Interviewer: What surface does this binder cover on its target, the bacterial flagellar protein FlgN?

Designer: A long, largely helical face, where leucines, methionine and aromatic side chains lie among charged ones. The 63-residue minibinder meets it with its second and third helices. Structures and outcomes here are computed, not measured, with each swap's effect inferred from how a model rates the interface.

Interviewer: The target sequence is MAQTSWQDYVKLLQGLAKTLGQLAQIEREKNAAASSGDLAKVEDCMKREQAMSLSLRGYDQKREAMLAALGLTGVPLSRLEEHSPEEHYLAVKAAAEELRRQYEIFQAASQAARTTLEVNLRAIERAQTVQAGDSAQAEEERKQHQTDFRA

The starting binder is MKKLEKLLKASGGNLKYLEIFYRIYKKLIKIKGDKNSEEIFKRFEKLLEKYIEKYKIIEKIIK

A model of the two together, with the target as the first chain:
């Protein structure tokens, strides 16, 4: 019975890792759609993310319940293997490491999107200023046509 | 709307991507000027709130 509880927790961590991998892929698709201005595709990606968010909420609720059943309420992922029985130690460590690897992939996908979208936002804001009737004299930088501007 | 903006700012740099994305989406919808633009924006705001919640759950789990 106790051995089954630890085995179930490892399976939960593995499920979380797979969910994060899928979310990372959606992040990359959303970034591509946003960079091309495809708002319908962006919304589609976010709907798919919402469906997976239900899974994440369920995983988190189950995770806390399993920790409580193991007497480990509040123990962070980084310290979980310290409390695992010897026969589960390697499996717990491997599952936690895989979950962290998938989190890093997800974070990298989000960070890459941030830079691209920030550039796009600046371009849109400049276009709005020009279209709002500000004369061409306000567009001093059009002579340079540079992409290394911070704005 | 102000609730969403508070959530985006409170999330700090980890969710800066979402703040930028929110501003881009808001501006693009206003430029297009569609009759549906308010409804489209409402759907987007709701999806973004779910995204923020998702991100916080992930941060909690990974900690």
């Amino acid at each position: 019975m106790a051995q089954t509880s630890w085995q179930d927790y490892v399976k939960l961590l593995q499920g979380l890792a797979k969910t994060l991998g899928q979310l990372a892929q959606i992040e990359r698709e959303k970034n591509a759609a946003a960079s091309s201005g495809d708002l319908a595709k962006v919304e589609d990606c976010m709907k798919r993310e919402q469906a997976m968010s239900l899974s994440l909420r369920g995983y988190d609720q189950k995770r806390e319940a399993m920790l409580a059943a193991l007497g480990l309420t509040g123990v962070p992922l980084s310290r979980l293997e310290e409390h695992s029985p010897e026969e589960h130690y390697l499996a717990v460590k491997a599952a936690a490491e895989e979950l962290r690897r998938q989190y890093e992939i997800f974070q990298a996908a989000s960070q890459a999107a941030r830079t691209t979208l920030e550039v796009n936002l600046r371009a849109i804001e400049r276009a709005q200023t020009v279209q709002a009737g500000d004369s061409a004299q306000a567009e001093e930088e059009r002579k340079q046509h540079q992409t290394d501007f911070r704005a | 709307m102000k609730k969403l903006e508070k959530l985006l700012k409170a999330s700090g740099g980890n969710l800066k991507y979402l703040e930028i994305f929110y501003r881009i989406y808001k501006k693009l919808i206003k430029i297009k000027g569609d009759k549906n633009s308010e409804e489209i924006f409402k759907r987007f705001e709701k999806l973004l709130e779910k995204y923020i919640e998702k991100y916080k759950i992930i941060e909690k789990i990974i900690k």

Each step alters the parent, the best binder so far. What happens with L48I and E53W?

Designer: The pair is predicted to weaken binding. Binder Leu48 rests against target Met46, while binder Glu53 has no lasting partner. Isoleucine branches closer to the backbone and may fit differently, but the model cannot place this variant reliably, so the cause is open.

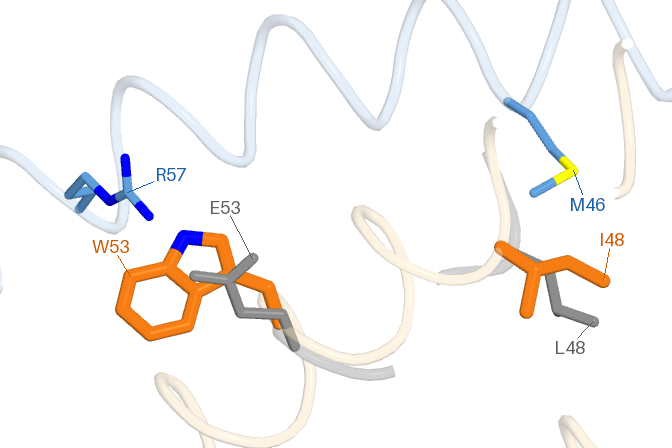
L48I and E53W near target Met46 and Arg57, with old side chains gray, new ones orange and target residues blue. Each close-up shows one of several predicted models, with close polar atoms joined by dashes; the discussion ignores those that don't recur across predictions.

Interviewer: And Y17F with R43K?

Designer: Binding is predicted to weaken. Phenylalanine lacks the hydroxyl that binder Tyr17 offers target Glu27, and lysine shortens the side chain that forms a salt bridge with target Glu43. Either could matter, but the new arrangement is uncertain.

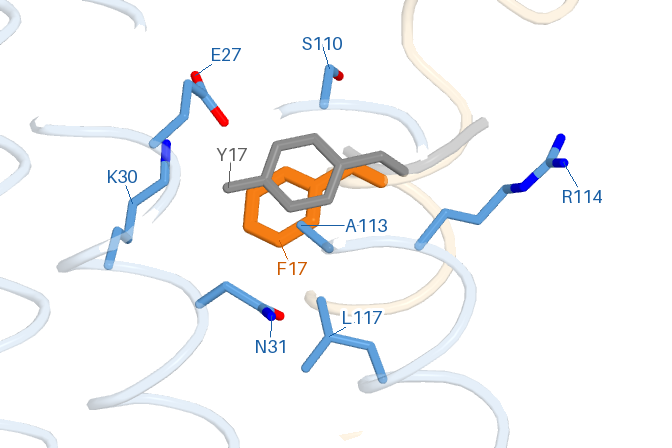
Y17F with target Glu27, Lys30, Arg114 and Leu117.

Interviewer: What about I20Q and L28F?

Designer: They are predicted to be deleterious. Binder Ile20 lies against target Leu117, Glu118 and Leu121, and binder Leu28 against target Ile124. A polar amide or a bulky ring might disturb this mostly greasy strip, though no dependable structure shows it.

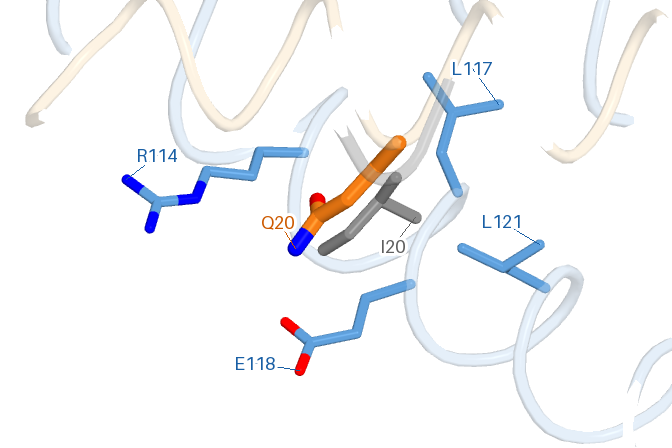
I20Q with target Leu117, Glu118 and Leu121.

Interviewer: Next, K16W and I20T?

Designer: These are predicted to weaken binding. Tryptophan replaces a flexible lysine beside target Arg114, and threonine offers the target's leucines less nonpolar surface than isoleucine. The binder's placement is unresolved, so those are only possible causes.

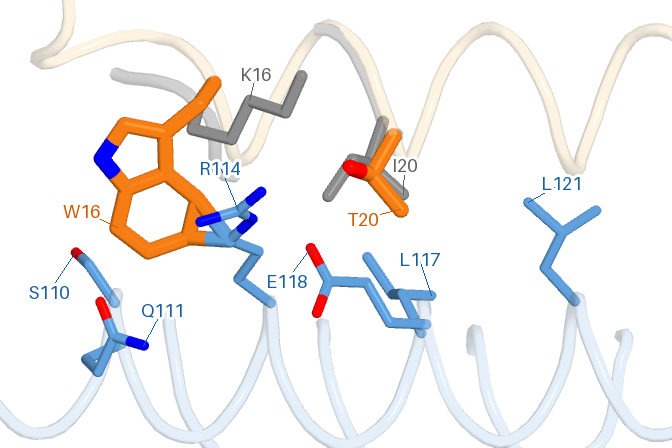
K16W and I20T with target Arg114, Leu117 and Leu121.

Interviewer: How do F21I and E53F fare?

Designer: The step is predicted to be deleterious. Binder Phe21 sits among target Lys30, Ala34, Val42 and Leu117, a space isoleucine might underfill. Position 53 has no steady contact to lose, but without a trustworthy complex I can't separate the swaps.

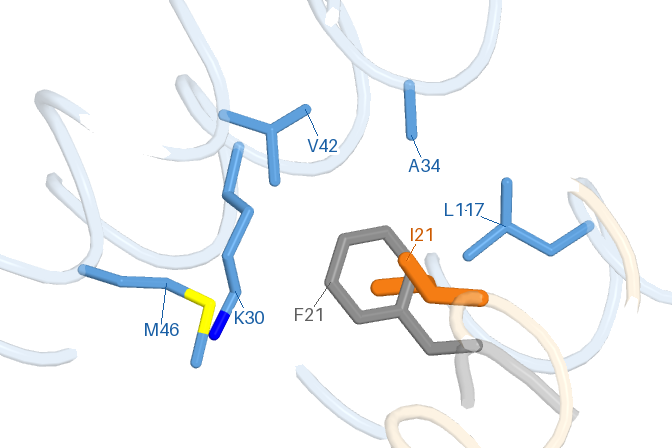
F21I with target Lys30, Ala34, Val42 and Leu117.

Interviewer: What do R43P and Y51H do?

Designer: Together they are predicted to weaken binding. Proline cannot keep binder Arg43's salt bridge and tends to disrupt helices. Histidine may be too short for binder Tyr51's hydrogen bond to target Glu27. The modelled complex is too uncertain to check.

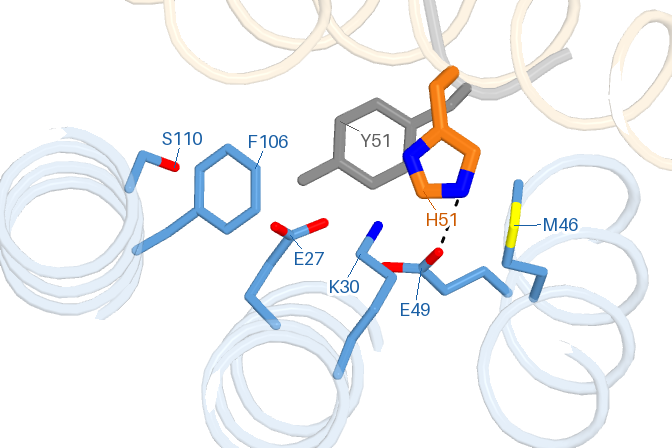
Y51H with target Glu27, Glu49 and Phe106.

Interviewer: And F21W with K27I?

Designer: This combination is predicted to be deleterious, with no convincing docked arrangement. Tryptophan enlarges the ring beside target Val42 and Leu117, and isoleucine cannot make binder Lys27's hydrogen bond to target Gln128.

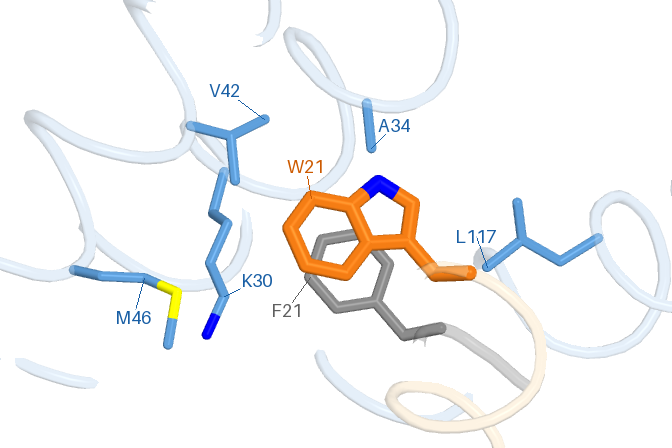
F21W with target Ala34, Val42 and Leu117.

Interviewer: What comes of I24Y and K32R?

Designer: They are predicted to strengthen binding, and the variant becomes the parent. Binder Tyr24 keeps isoleucine's contacts with target Leu117, Leu121 and Ile124, reaches Asn120 and Ala34, and hydrogen-bonds to Ala34's backbone. Where lysine had no steady partner, binder Arg32 meets target Leu39 and bonds to the backbone of Gly37. Both plausibly help by reaching farther and finding a polar partner.

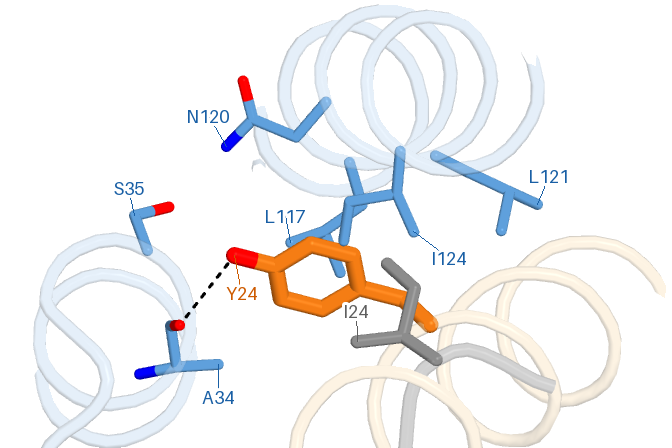
I24Y with target Ala34, Leu117, Asn120, Leu121 and Ile124.

Interviewer: From that parent, N14K and I29L?

Designer: The pair is predicted to be strongly beneficial, and both swaps carry forward. Binder Ile29 only grazes target Leu39, whereas leucine settles against it, perhaps because its branch lies farther out. Binder Asn14 skims target Tyr103 and Gln107, and lysine holds no steady contact. Elsewhere, binder Ile20 gains target Arg114, and binder Tyr51 nestles against target Glu27. These modest changes don't fully explain so large a gain.

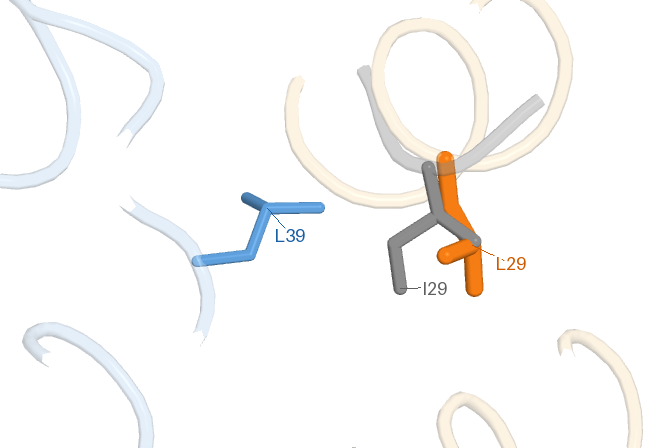
I29L with target Leu39.

Interviewer: What about Y24F and L48Y?

Designer: They are predicted to weaken binding sharply. Without the hydroxyl, binder Phe24 loses the bond to target Ala34's backbone, along with contact with Leu117 and Asn120. Binder Tyr48 gives up leucine's contact with target Met46. Both helices lose something, so I can't blame the hydroxyl alone.

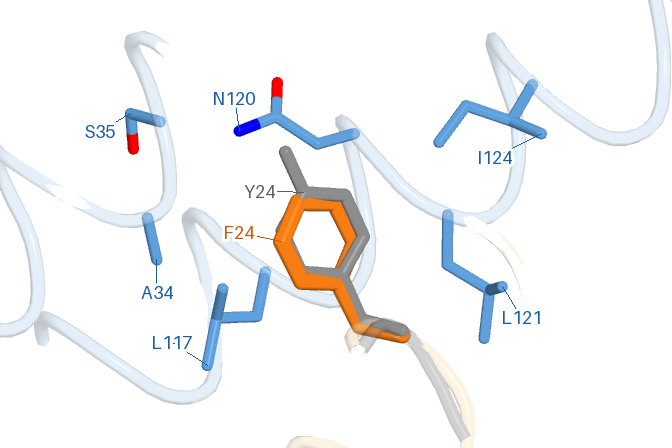
Y24F with target Ala34, Leu117, Asn120 and Leu121.

Interviewer: How about Y17H and R23E?

Designer: This step is predicted to be beneficial and gives the new parent. In the outgoing parent, binder Tyr17 leans on target Ser110, Ala113 and Arg114. The smaller histidine trades Ala113 for Gln111 and hydrogen-bonds to Ser110, as binder Tyr51 now does too. Binder Glu23 still touches target Leu121 but loses arginine's salt bridge to Glu125. The new hydrogen bonds may outweigh that loss.

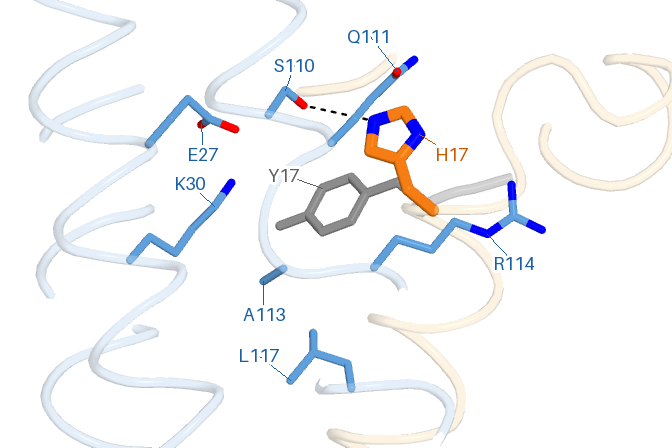
Y17H with target Ser110, Gln111, Ala113 and Arg114.

Interviewer: Next, L47V and E59Y?

Designer: Binding is predicted to weaken greatly. Binder Leu47 spans target Met46, Lys47 and Gln50, while the shorter valine reaches only Met46. Binder Glu59 accepts a hydrogen bond from target Tyr103, which the new tyrosine merely brushes. Both losses probably loosen the third helix.

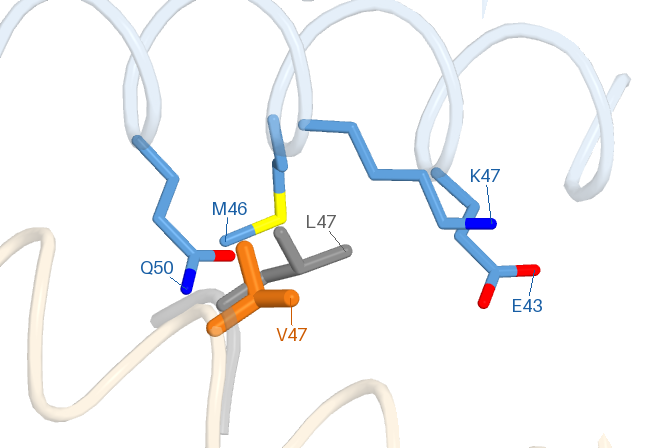
L47V with target Met46, Lys47 and Gln50.

Interviewer: And F21M with R32K?

Designer: These are predicted to be highly deleterious. At binder position 21, methionine keeps target Leu117 and picks up Lys30, but loses Val42 and Met46. Binder Lys32 scarcely reaches target Leu39, and binder Tyr24 loses its hold on target Ala34. A flexible chain may support this cluster less well than a flat ring.

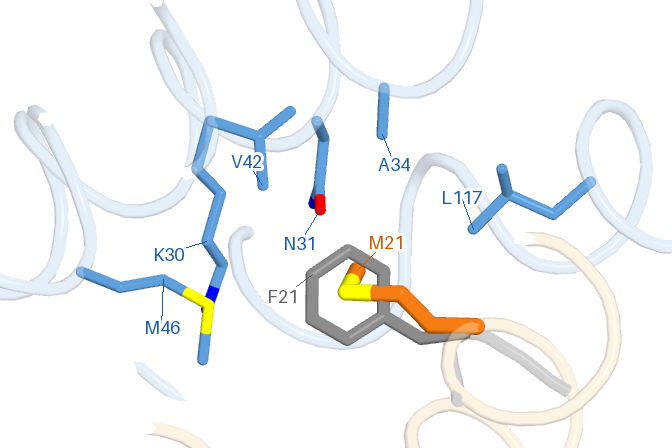
F21M with target Lys30, Val42, Met46 and Leu117.

Interviewer: What follows from L29Y and I61Y?

Designer: They are predicted to weaken binding severely. Binder Leu29 meets target Leu39, and binder Ile61 tucks against target Leu16, Asp60 and Arg63. Tyrosine could crowd either site, but the model finds no reliable fit to inspect.

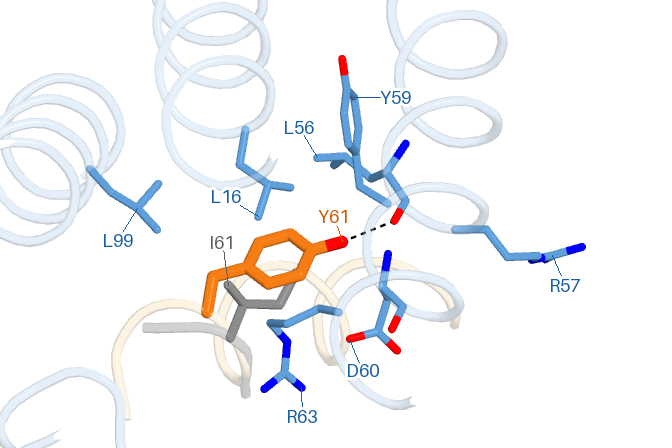
I61Y with target Leu16, Asp60 and Arg63.

Interviewer: What about H17K and R43G?

Designer: The pair is predicted to be deleterious. Binder Lys17 replaces histidine's bond to target Ser110 with a salt bridge to Glu27 and hydrogen bonds to Asn31 and the backbone of Ser110 and Ala112. Binder Gly43 escapes arginine's like-charge neighbour, target Lys47, but loses the bridge to Glu43. Glycine also tends to destabilize helices, which may offset the new bonds.

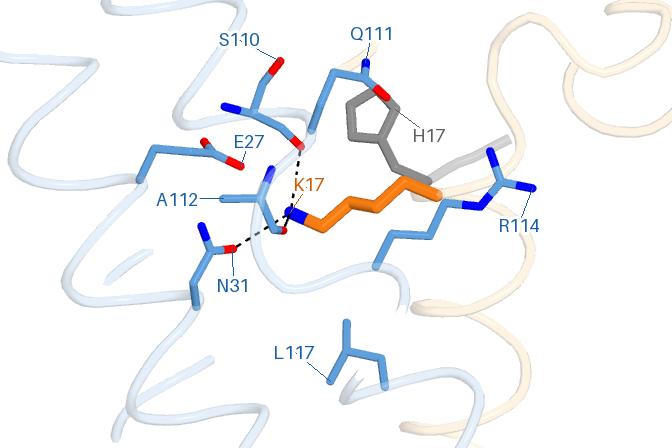
H17K with target Glu27, Asn31, Ser110 and Ala112.

Interviewer: And H17Y with I61V?

Designer: This step is predicted to weaken binding. The restored binder Tyr17 bonds to target Glu27, but positions 17 and 51 both lose their hydrogen bonds to target Ser110. Binder Val61 keeps target Arg63 while losing Leu16 and Asp60. That fits a preference for histidine, though the smaller valine could equally be responsible.

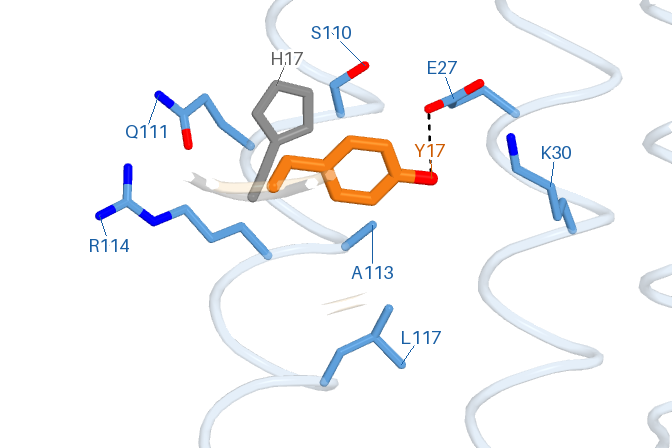
H17Y with target Glu27, Ser110, Ala113 and Arg114.

Interviewer: How do I20L and Y24I fare?

Designer: They are predicted to be strongly deleterious. Binder Leu20 keeps isoleucine's partners, target Arg114, Leu117 and Glu118. Binder Ile24 retains only target Leu117 and Leu121, losing the bond to Ala34, and binder His17 loses its bond to target Ser110. Tyrosine's removal looks the likelier cause, though it isn't isolated.

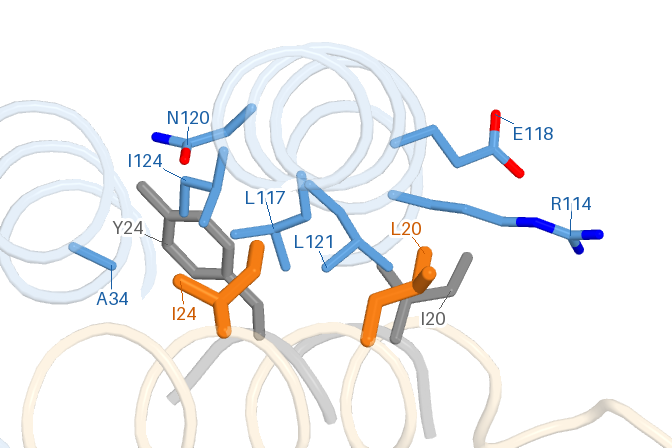
I20L and Y24I with target Ala34, Arg114, Leu117 and Leu121.

Interviewer: What of F21W and L48M?

Designer: Here binding is predicted to weaken markedly. Binder Trp21 adds target Lys30, Asn31 and Ala34 but leaves Met46, which binder Met48 also hardly reaches. Binder Tyr24 loses target Leu121, and binder Leu28 loses target Ile124. The larger ring may win contacts by displacing its neighbours.

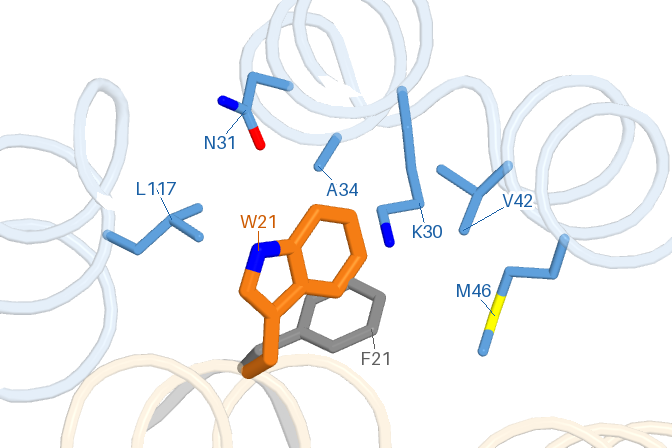
F21W with target Lys30, Asn31, Ala34 and Met46.

Interviewer: And K50R with K63H?

Designer: The step is predicted to be roughly neutral, so the parent stays. Binder Arg50 lies more fully against target Gln50 than lysine does. Binder His63 loses a backbone hydrogen bond to target Leu77 and only skims Pro76 and Tyr103. The effects may cancel, or both may be minor.

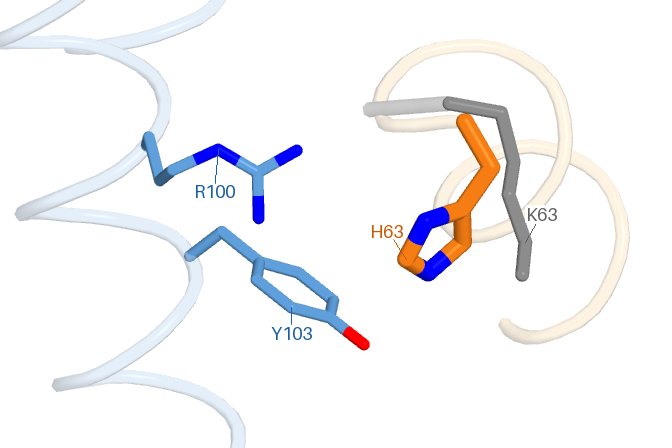
K63H with target Arg100 and Tyr103.

Interviewer: Which design comes out best overall?

Designer: The one carrying N14K, Y17H, R23E, I24Y, I29L and K32R. It is predicted to bind far more strongly than the start, with a confidently modelled interface.

Its sequence is MKKLEKLLKASGGKLKHLEIFYEYYKKLLKIRGDKNSEEIFKRFEKLLEKYIEKYKIIEKIIK

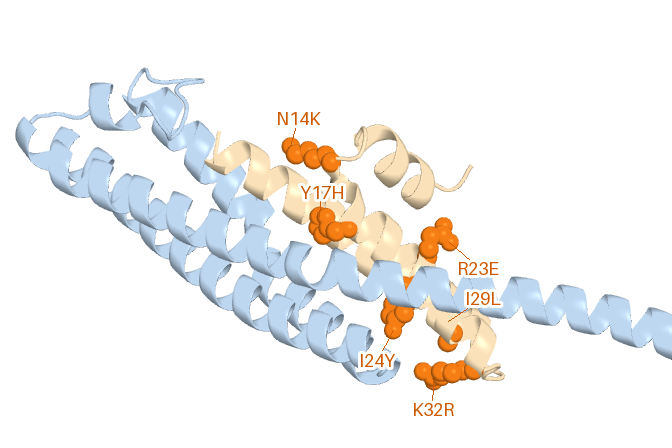
The final complex, with the target pale blue, the binder pale orange and side chains that differ from the start as orange spheres.

Interviewer: So what does this target want from a binder?

Designer: The predictions favor a well-fitted nonpolar core with a few precisely placed hydrogen bonds, although paired swaps leave individual credit uncertain.

On the binder's second helix, they favor tyrosine at 24, long enough to lie along target Leu117, Leu121 and Ile124 and bond to Ala34's backbone. Position 21 suits phenylalanine, between target Val42, Met46 and Leu117. Position 20 suits isoleucine beside target Leu117, and 17 a compact polar ring that bonds to target Ser110. Binder Leu28, Leu29 and Arg32 cover target Leu39.

On the third helix, they favor leucines at 47 and 48 against target Met46, tyrosine at 51 for target Glu27 and Ser110, glutamate at 59 for target Tyr103, and isoleucine at 61 by target Leu16.

They argue against resizing Phe21 in the binder, putting polar side chains at 20, removing tyrosine from 24, shortening 47 or 61, and placing proline or glycine at 43. Extra contacts at one position are no guarantee of a predicted gain when others are lost along the interface.